# A nanobody against an Acidobacteriota VOC family protein

The binder covered a largely hydrophobic stretch of strands and adjoining loops on a VOC family protein from Acidobacteriota. It was a 126-residue nanobody that made most of its contacts through CDR3. All structures and binding outcomes here were computed, and none came from experiment.

Target sequence: MAKLPFVHLELTTPDLAAAKAFYGELCGWTYQDHQMPVGVYSIFQTDSGPGGGMFTMPGAPTQWTPYVGVENLKESTDKAVSLGAKLLHGDTVEGMGAFSILLDPTGAMFALWEPKTA

Starting nanobody: EVQLVESGGGLVQAGDSLRLSCTASGRLSDNNFMAWFRQAPGKEREFVSVINMKRGETDYADSVRGRFSISADSAKNTVYLQMNSLKPEDTAVYYCAVYNGSEGVTYLYLLKNAHWGQGTQVTVSS

Backbone model:
């Protein structure tokens, strides 16, 4: 069984500017900001691991959400549910891939990501 | 299909007020967000304001904070934008958006689940 990688880390925060400043000082991250349909999405890279993004949505929980890369989203999602996860949502993003957003059996939110095969 | 209808745009003078409204219909989740965006000529569409329709929490772009106020009638899936002290730089097409949200609010989820209105023109003359 393959040891699956993290492929993206996403922060939902009530204060994007404060988060960018904090992680910029702590981790040396720099950001590319995009005006997107949900506001500003701040993308950062790391030297040898997955990058991530940060954004604000009022009333949403303040948290990091890890994305785990999988080869087959349906199989991995079905397995996660059989192991006690709760599926919150799943969909396909044309041209990019497919995702599932879940709670693990302990209540932690995470996502599964199947990239589009090139 | 989710549909959004904006109204209330028009031509006004600097210092005036306008009130925009937007009604969403179709399959909407219990926990959705409604937002206003605007696009000025030659510029990218930019965020103006958002409201969590279930919880009532709001946010605003810095350029409008203190001048604009977002509010909602959740029973009618209607959002309002009260725009006070209008400036010529507020001239834009204003778009309403709804995000069929849930507990799993992530960027890709919101991007995939955003629905847009046709926009309403606001023109502020000096």
């Amino acid at each position: 069984m393959a040891k699956l990688p993290f492929v993206h880390l996403e922060l939902t925060t009530p204060d994007l500017a404060a988060a960018k400043a904090f992680y910029g000082e702590l981790c040396g991250w720099t950001y590319q900001d995009h005006q997107m349909p949900v506001g500003v999405y701040s993308i950062f890279q790391t030297d040898s691991g997955p990058g991530g993004g940060m954004f604000t949505m009022p009333g949403a929980p303040t948290q990091w959400t890890p994305y785990v890369g999988v080869e087959n989203l349906k199989e991995s999602t079905d397995k996660a549910v059989s192991l006690g996860a709760k599926l919150l949502h799943g969909d396909t993003v044309e041209g990019m891939g497919a995702f599932s957003i879940l709670l693990d059996p302990t209540g932690a939110m995470f996502a599964l990501w199947e990239p589009k095969t090139a | 299909e989710v549909q959004l209808v904006e109204s209330g745009g028009g031509l006004v003078q600097a210092g005036d007020s306008l009130r925009l409204s937007c009604t969403a219909s179709g399959r909407l989740s219990d926990n959705n967000f409604m937002a206003w965006f605007r696009q000025a000529p030659g510029k990218e569409r930019e965020f103006v304001s958002v409201i969590n329709m279930k919880r009532g929490e709001t946010d605003y772009a810095d350029s409008v904070r203190g001048r604009f106020s977002i509010s909602a009638d959740s029973a009618k899936n209607t959002v309002y934008l009260q725009m006070n002290s209008l400036k010529p730089e507020d001239t834009a097409v204003y778009y309403c958006a709804v995000y069929n949200g849930s507990e799993g609010v992530t960027y890709l989820y919101l991007l995939k689940n955003a629905h847009w209105g046709q926009g309403t023109q606001v023109t502020v003359s000096s």

Numbering is sequential along each chain, with no antibody scheme. Mutations always refer to the binder, and each trial was compared with the best design so far, called the parent sequence.

## Trial 1

For Leu108Ile + Tyr109Thr, the predicted change in binding was a large decrease. In CDR3, Leu108 had rested against target Phe99 and Trp113, and Tyr109 against target His89. The variant had no reliable pose. Two β-branched replacements may have fitted this surface poorly, but their effects could not be separated.

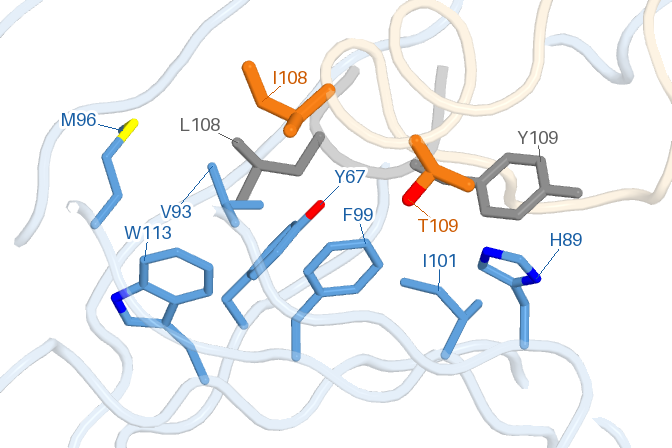
Leu108Ile + Tyr109Thr near target His89, Phe99 and Trp113, with old side chains gray, new ones orange and target residues blue. These views use one predicted model apiece and draw its polar contacts as dashes; the text counts only contacts that most of the models share.

## Trial 2

What Arg55Asp + Glu57Asn + Glu103Gly + Leu108Ala did to predicted binding was weaken it. In CDR2, Arg55 had grazed target Gly59 and Glu57 had hydrogen-bonded to its backbone. In CDR3, Glu103 had touched target Leu88, while Leu108 met the target's aromatic rings. All four side chains shrank, and no dependable pose remained to show which mattered.

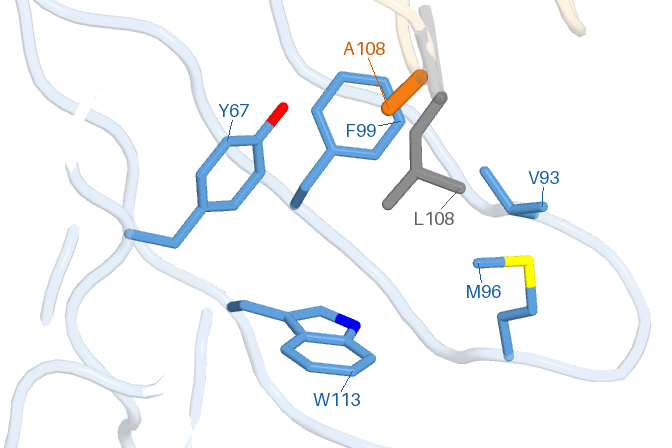
Leu108Ala near target Tyr67, Phe99 and Trp113.

## Trial 3

Tyr107Gln + Ala114Val made predicted binding stronger. Gln107 kept the backbone hydrogen bond to target Glu10 and the packing on target Met36, Tyr41 and Phe55, giving up Val38, so a ring seemed unnecessary here. Val114 brushed target Val38 and Met57, where alanine had made no steady contact. Binder Tyr99 also moved its hydrogen bond from the backbone of target Pro37 to that of Pro58. Both mutations entered the parent sequence, with neither tested alone.

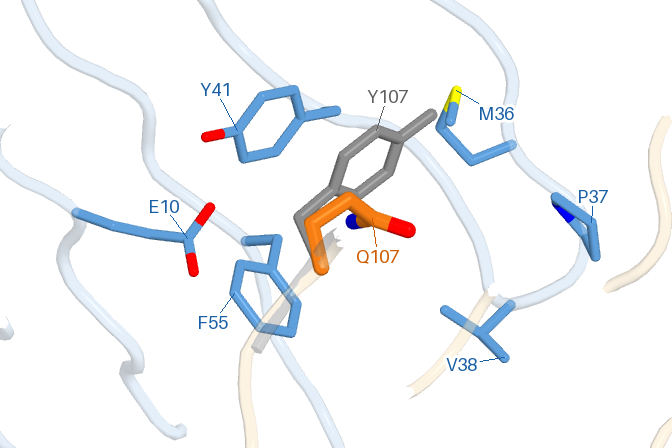
Tyr107Gln beside target Glu10, Met36, Tyr41 and Phe55.

## Trial 4

For Gly101Phe, the predicted change in binding was an increase. This CDR3 glycine had only skimmed the target loop at Gly59, Ala60 and Pro61. The new ring lay against those residues and target Met57, probably burying nonpolar surface that glycine left open. Binder Glu103 also gained a hydrogen bond to target His89. Phe101 was carried forward.

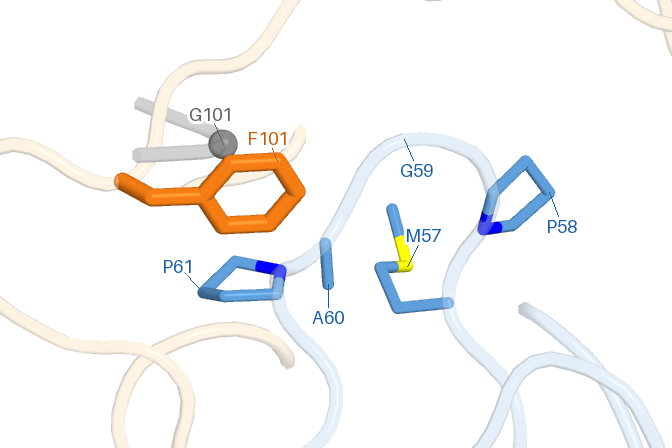
Gly101Phe beside the target loop from Met57 to Pro61.

## Trial 5

What Phe101Val + Glu103Arg + Gln107Phe + Leu108Ala did to predicted binding was weaken it. Val101 lost target Met57 and Pro61, Arg103 lost the hydrogen bond to target His89, and Ala108 kept target Phe99 but lost Val93 and Trp113. Phe107 added packing on target Met36 and Val38, which apparently did not make up for the losses.

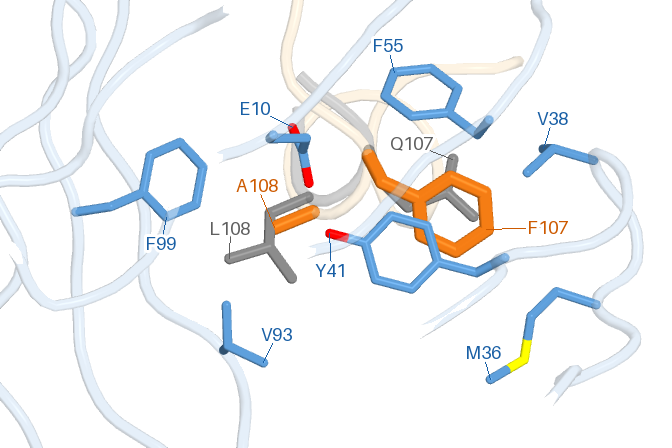
Gln107Phe + Leu108Ala near target Tyr41, Phe55 and Phe99.

## Trial 6

Val114His made predicted binding much weaker. Valine, near the end of CDR3, had lightly touched target Val38 and Met57, and the variant could not be placed with confidence. A larger, polar ring may have been hard to accommodate beside these hydrophobic residues.

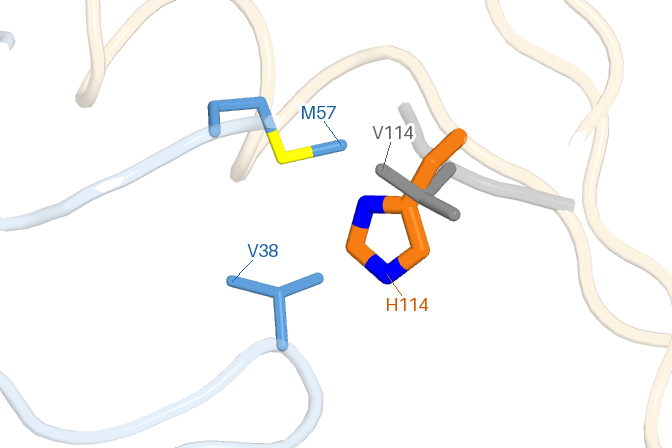
Val114His near target Val38 and Met57, overlaid on the parent's pose.

## Trial 7

For Glu103Gly, the predicted change in binding was a large decrease. Glutamate had lain against target Leu88 and His89 and hydrogen-bonded to the latter. Glycine has no side chain to do either, and the pose became uncertain. In this version of CDR3, the glutamate may have helped hold the loop in place.

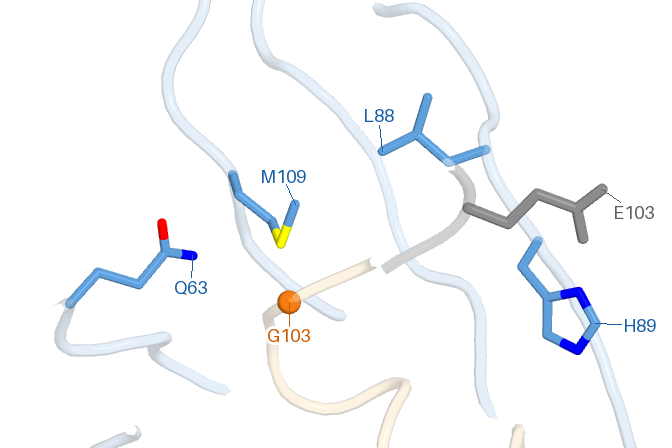
Glu103Gly near target Leu88 and His89, overlaid on the parent's pose.

## Trial 8

What Tyr99Leu did to predicted binding was weaken it sharply. Tyr99, early in CDR3, had packed against target Met57 and Pro58 and hydrogen-bonded to the Pro58 backbone. No trustworthy pose emerged with leucine, which is hydrophobic but lacks the ring and hydroxyl that probably suited this loop.

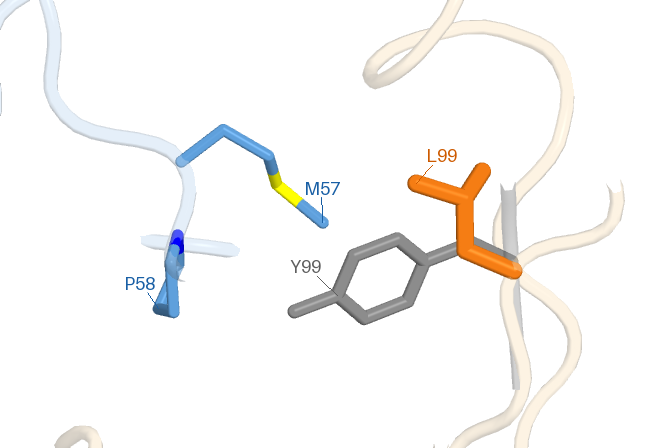
Tyr99Leu near target Met57 and Pro58, overlaid on the parent's pose.

## Trial 9

Gln107Leu made predicted binding stronger. Leucine preserved the backbone hydrogen bond to target Glu10 and the contacts with target Tyr41 and Phe55, and also reached target Met36. A nonpolar side chain of similar size plausibly suited this methionine and aromatic pocket better than an amide. Leu107 joined the parent sequence.

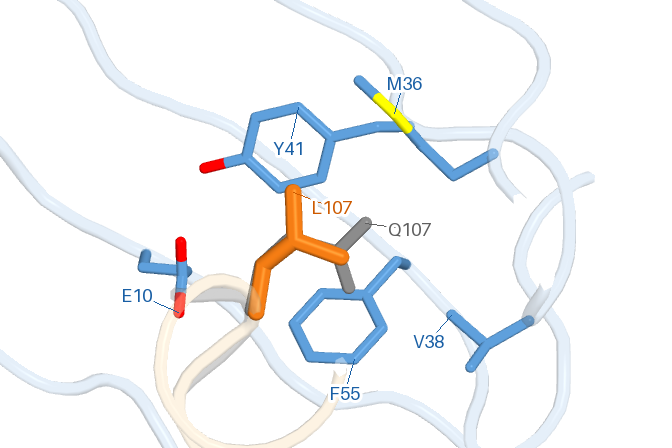
Gln107Leu beside target Glu10, Met36, Tyr41 and Phe55.

## Trial 10

For Phe33Ile + Tyr99Lys + Glu103Tyr + Thr106Tyr, the predicted change in binding was a large decrease. Phe33 in CDR1 had touched target Gly59, and Thr106 had sat against target Tyr67 and Ile101. Tyr99 and Glu103 had hydrogen-bonded to target Pro58 and His89, respectively. The variant had no credible pose. Replacing Tyr99 may have been enough, given trial 8, but no cause was isolated.

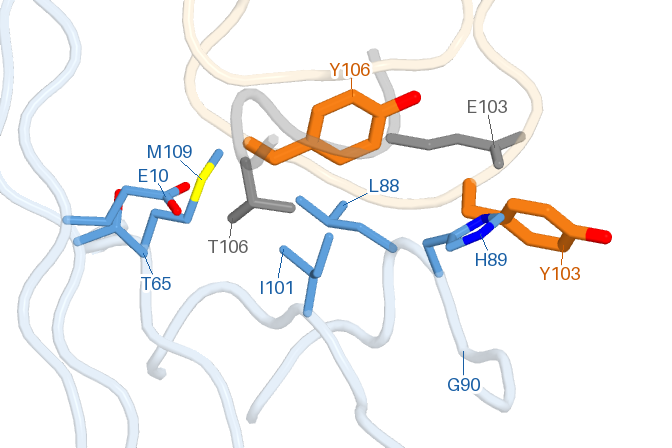
Thr106Tyr + Glu103Tyr near target Thr65, His89 and Ile101, overlaid on the parent's pose.

## Trial 11

What Gly104Met + Val105Ala did to predicted binding was weaken it greatly. Met104 pressed against target Leu88, His89, Ile101 and Met109, where glycine had made only glancing contact. Ala105 traded valine's packing on target Pro61, Gln63 and Met109 for Ala60 and a backbone hydrogen bond to target Thr12. Binder Glu103 lost its hold on target His89, suggesting that methionine crowded it out.

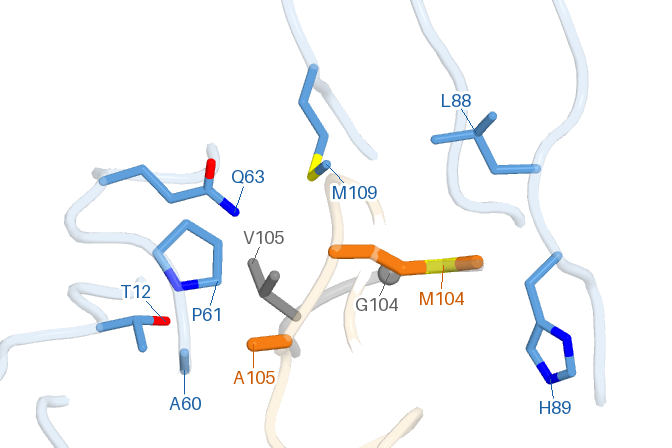
Val105Ala + Gly104Met near target Thr12, Leu88 and His89.

## Trial 12

Gly104Leu + Leu110Gly + Leu111Gln + Lys112Ser made predicted binding far weaker. Leu110 had covered target Phe55 and Met57, Leu111 had met target Met36 and Pro37, and Lys112 had formed a salt bridge with target Asp91. The variant gave up hydrophobic bulk and charge while again enlarging position 104. Any of these could have contributed, and its pose was too uncertain to tell.

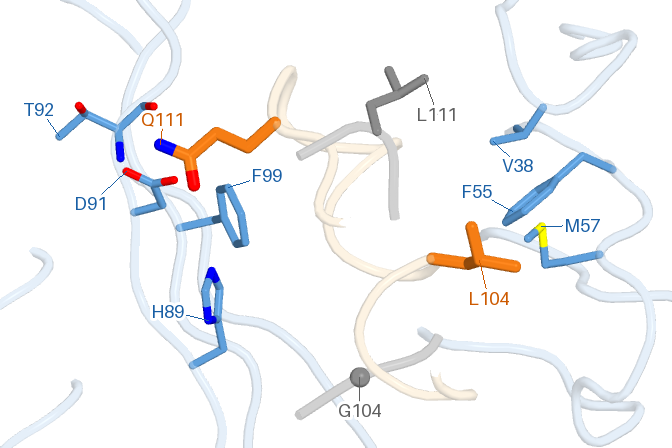
Gly104Leu + Leu111Gln with target Phe55, His89 and Asp91, overlaid on the parent's pose.

## Trial 13

For Phe101Val + Leu108Pro, the predicted change in binding was a decrease. Val101 retained only Ala60 of the target loop that phenylalanine had covered. Pro108 stayed on target Phe99 and exchanged Val93 for Tyr67. Losing the ring at 101 was a plausible cause, consistent with trials 4 and 5, though proline was not tested alone.

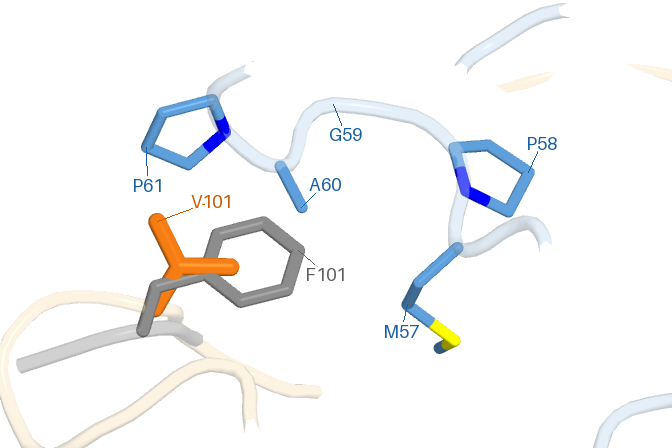
Phe101Val beside the target loop from Met57 to Pro61.

## Trial 14

What Phe33Tyr did to predicted binding was leave it about as it was. This CDR1 ring still lay on target Gly59, and tyrosine added a hydrogen bond to that residue's backbone. The bond may only have repaid the cost of displacing water. The parent sequence kept Phe33.

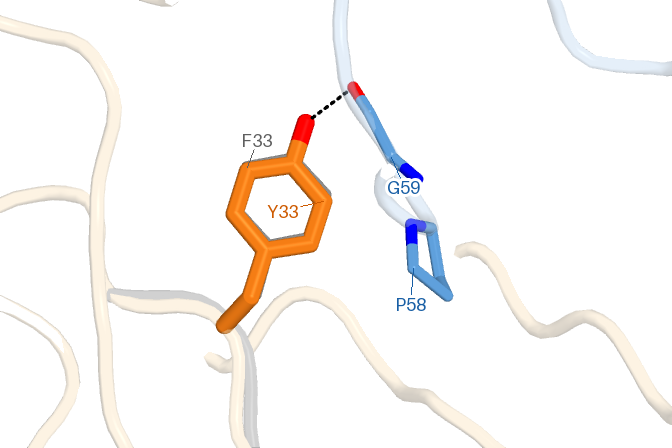
Phe33Tyr beside target Pro58 and Gly59.

## Trial 15

Lys54Gly + Glu103Gly + Val105Ala + Leu108Pro made predicted binding stronger. Position 54 in CDR2 had no steady target contact before or after. Gly103 lost the hydrogen bond to target His89 and merely grazed that area. Ala105 stayed on target Pro61 and gained a backbone hydrogen bond to target Thr12, while Pro108 settled against target Tyr67 and Phe99.

All three CDR3 mutations had appeared in poorer variants, Glu103Gly even on its own. Together they may have favored a loop shape that no longer needed the glutamate. All four mutations were carried forward, with no single one shown to be responsible.

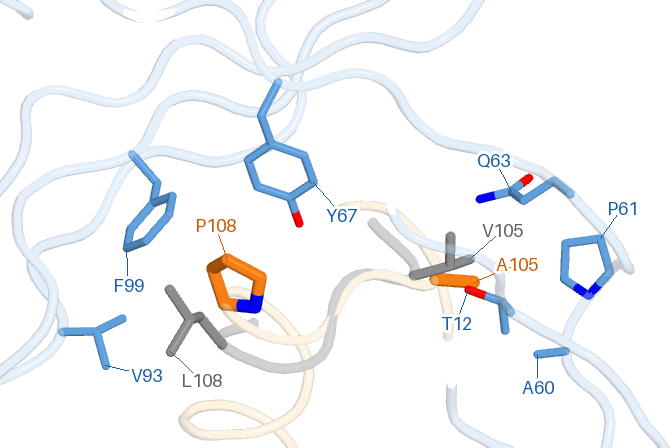
Val105Ala + Leu108Pro near target Thr12, Pro61, Tyr67 and Phe99.

## Trial 16

For Thr106Leu, the predicted change in binding was a large decrease. Threonine had sat against target Thr65 and Ile101, whereas leucine met target His8 and Trp113 in a shifted pose. Binder Ala105 switched its backbone hydrogen bond from target Thr12 to Glu10. The larger side chain probably did not fit the original site and displaced the loop.

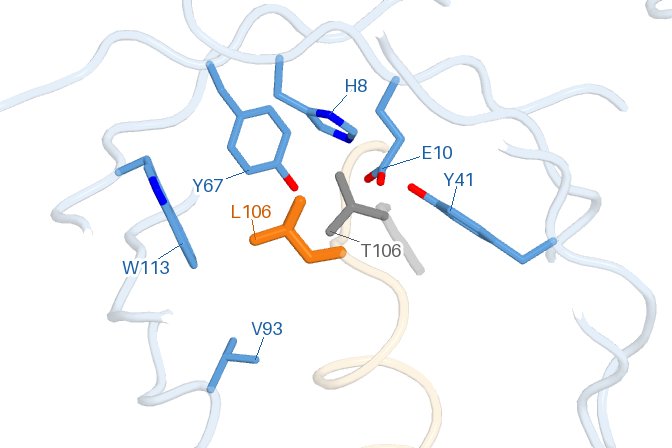
Thr106Leu near target His8, Glu10 and Trp113, with the old binder overlaid on the new pose.

## Trial 17

What Ser102Asn + Gly104Arg did to predicted binding was weaken it severely. Serine had brushed target Leu88, and asparagine made no steady contact. Arg104 lay against target Leu88, His89 and Ile101, placing a charge on a mostly nonpolar patch. The added contacts did not explain the decline, but every variant that replaced Gly104 fared badly, always alongside other mutations.

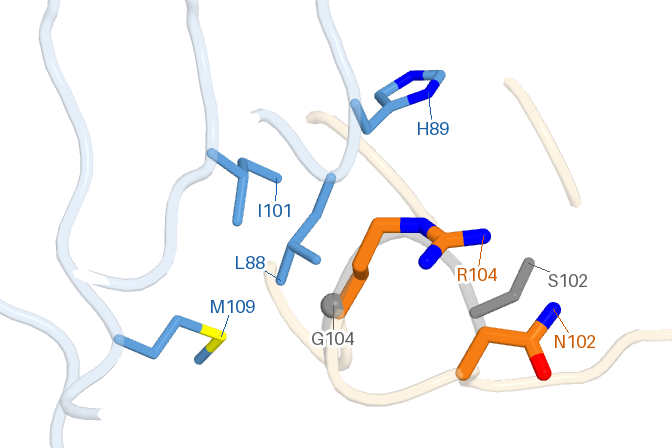
Gly104Arg + Ser102Asn near target Leu88, His89 and Ile101.

## Trial 18

Leu107Val made predicted binding much weaker. Valine kept target Tyr41 and picked up target His34 and Met36, but the backbone hydrogen bond to target Glu10 disappeared. Tyrosine, glutamine, phenylalanine and leucine had all preserved that bond, so the short, β-branched valine may have pulled the backbone out of position.

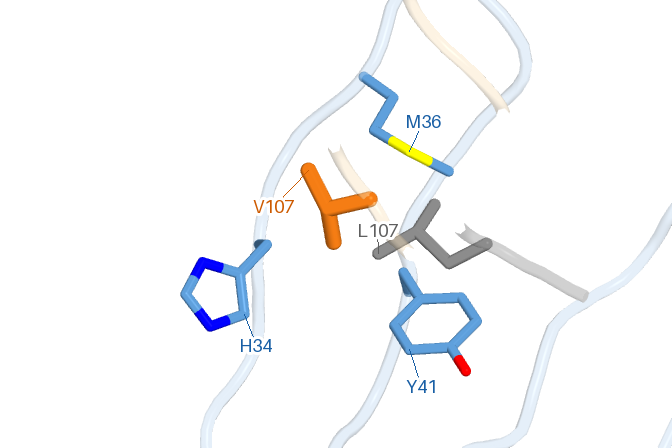
Leu107Val near target His34, Met36 and Tyr41, with the old binder overlaid on the new pose.

## The best design

The best design came from trial 15 and carried Lys54Gly + Gly101Phe + Glu103Gly + Val105Ala + Tyr107Leu + Leu108Pro + Ala114Val. Its predicted binding was far stronger than the starting nanobody's, and its interface was modelled with confidence.

Final sequence: EVQLVESGGGLVQAGDSLRLSCTASGRLSDNNFMAWFRQAPGKEREFVSVINMGRGETDYADSVRGRFSISADSAKNTVYLQMNSLKPEDTAVYYCAVYNFSGGATLPYLLKNVHWGQGTQVTVSS

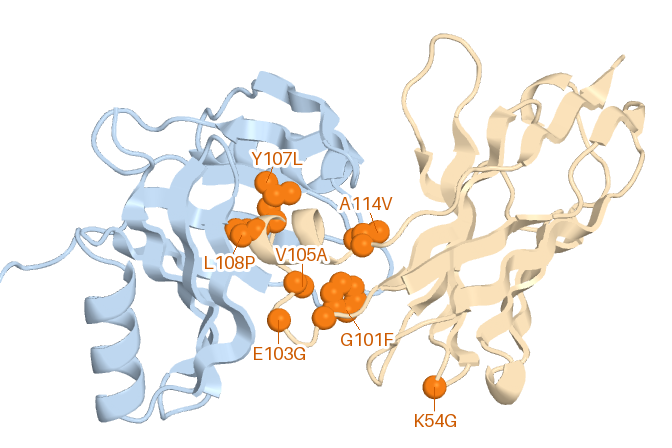
The final complex, with the target pale blue, the binder pale orange and side chains that differ from the start as orange spheres.

## What this target wants from a binder

The predictions favored aromatic side chains on the target loop from Met57 to Pro61: Phe101 for packing and Tyr99 for a hydrogen bond to the Pro58 backbone. Along the strands, they favored a compact CDR3, with the backbones of Ala105 and Leu107 bonded to target Thr12 and Glu10, a small Thr106 between them, and leucine against target Tyr41.

The best model also placed Pro108 on target Tyr67 and Phe99, Tyr109 on target His89, Leu110 on target Phe55 and Met57, and Lys112 in a salt bridge with target Asp91. These positions were only ever changed in combination.

The predictions argued against bulk at 106 and probably 104, valine at 107, histidine at 114 and replacing Tyr99. Glycine at 103 was favored only with accompanying mutations, and extra contacts alone did not ensure stronger predicted binding.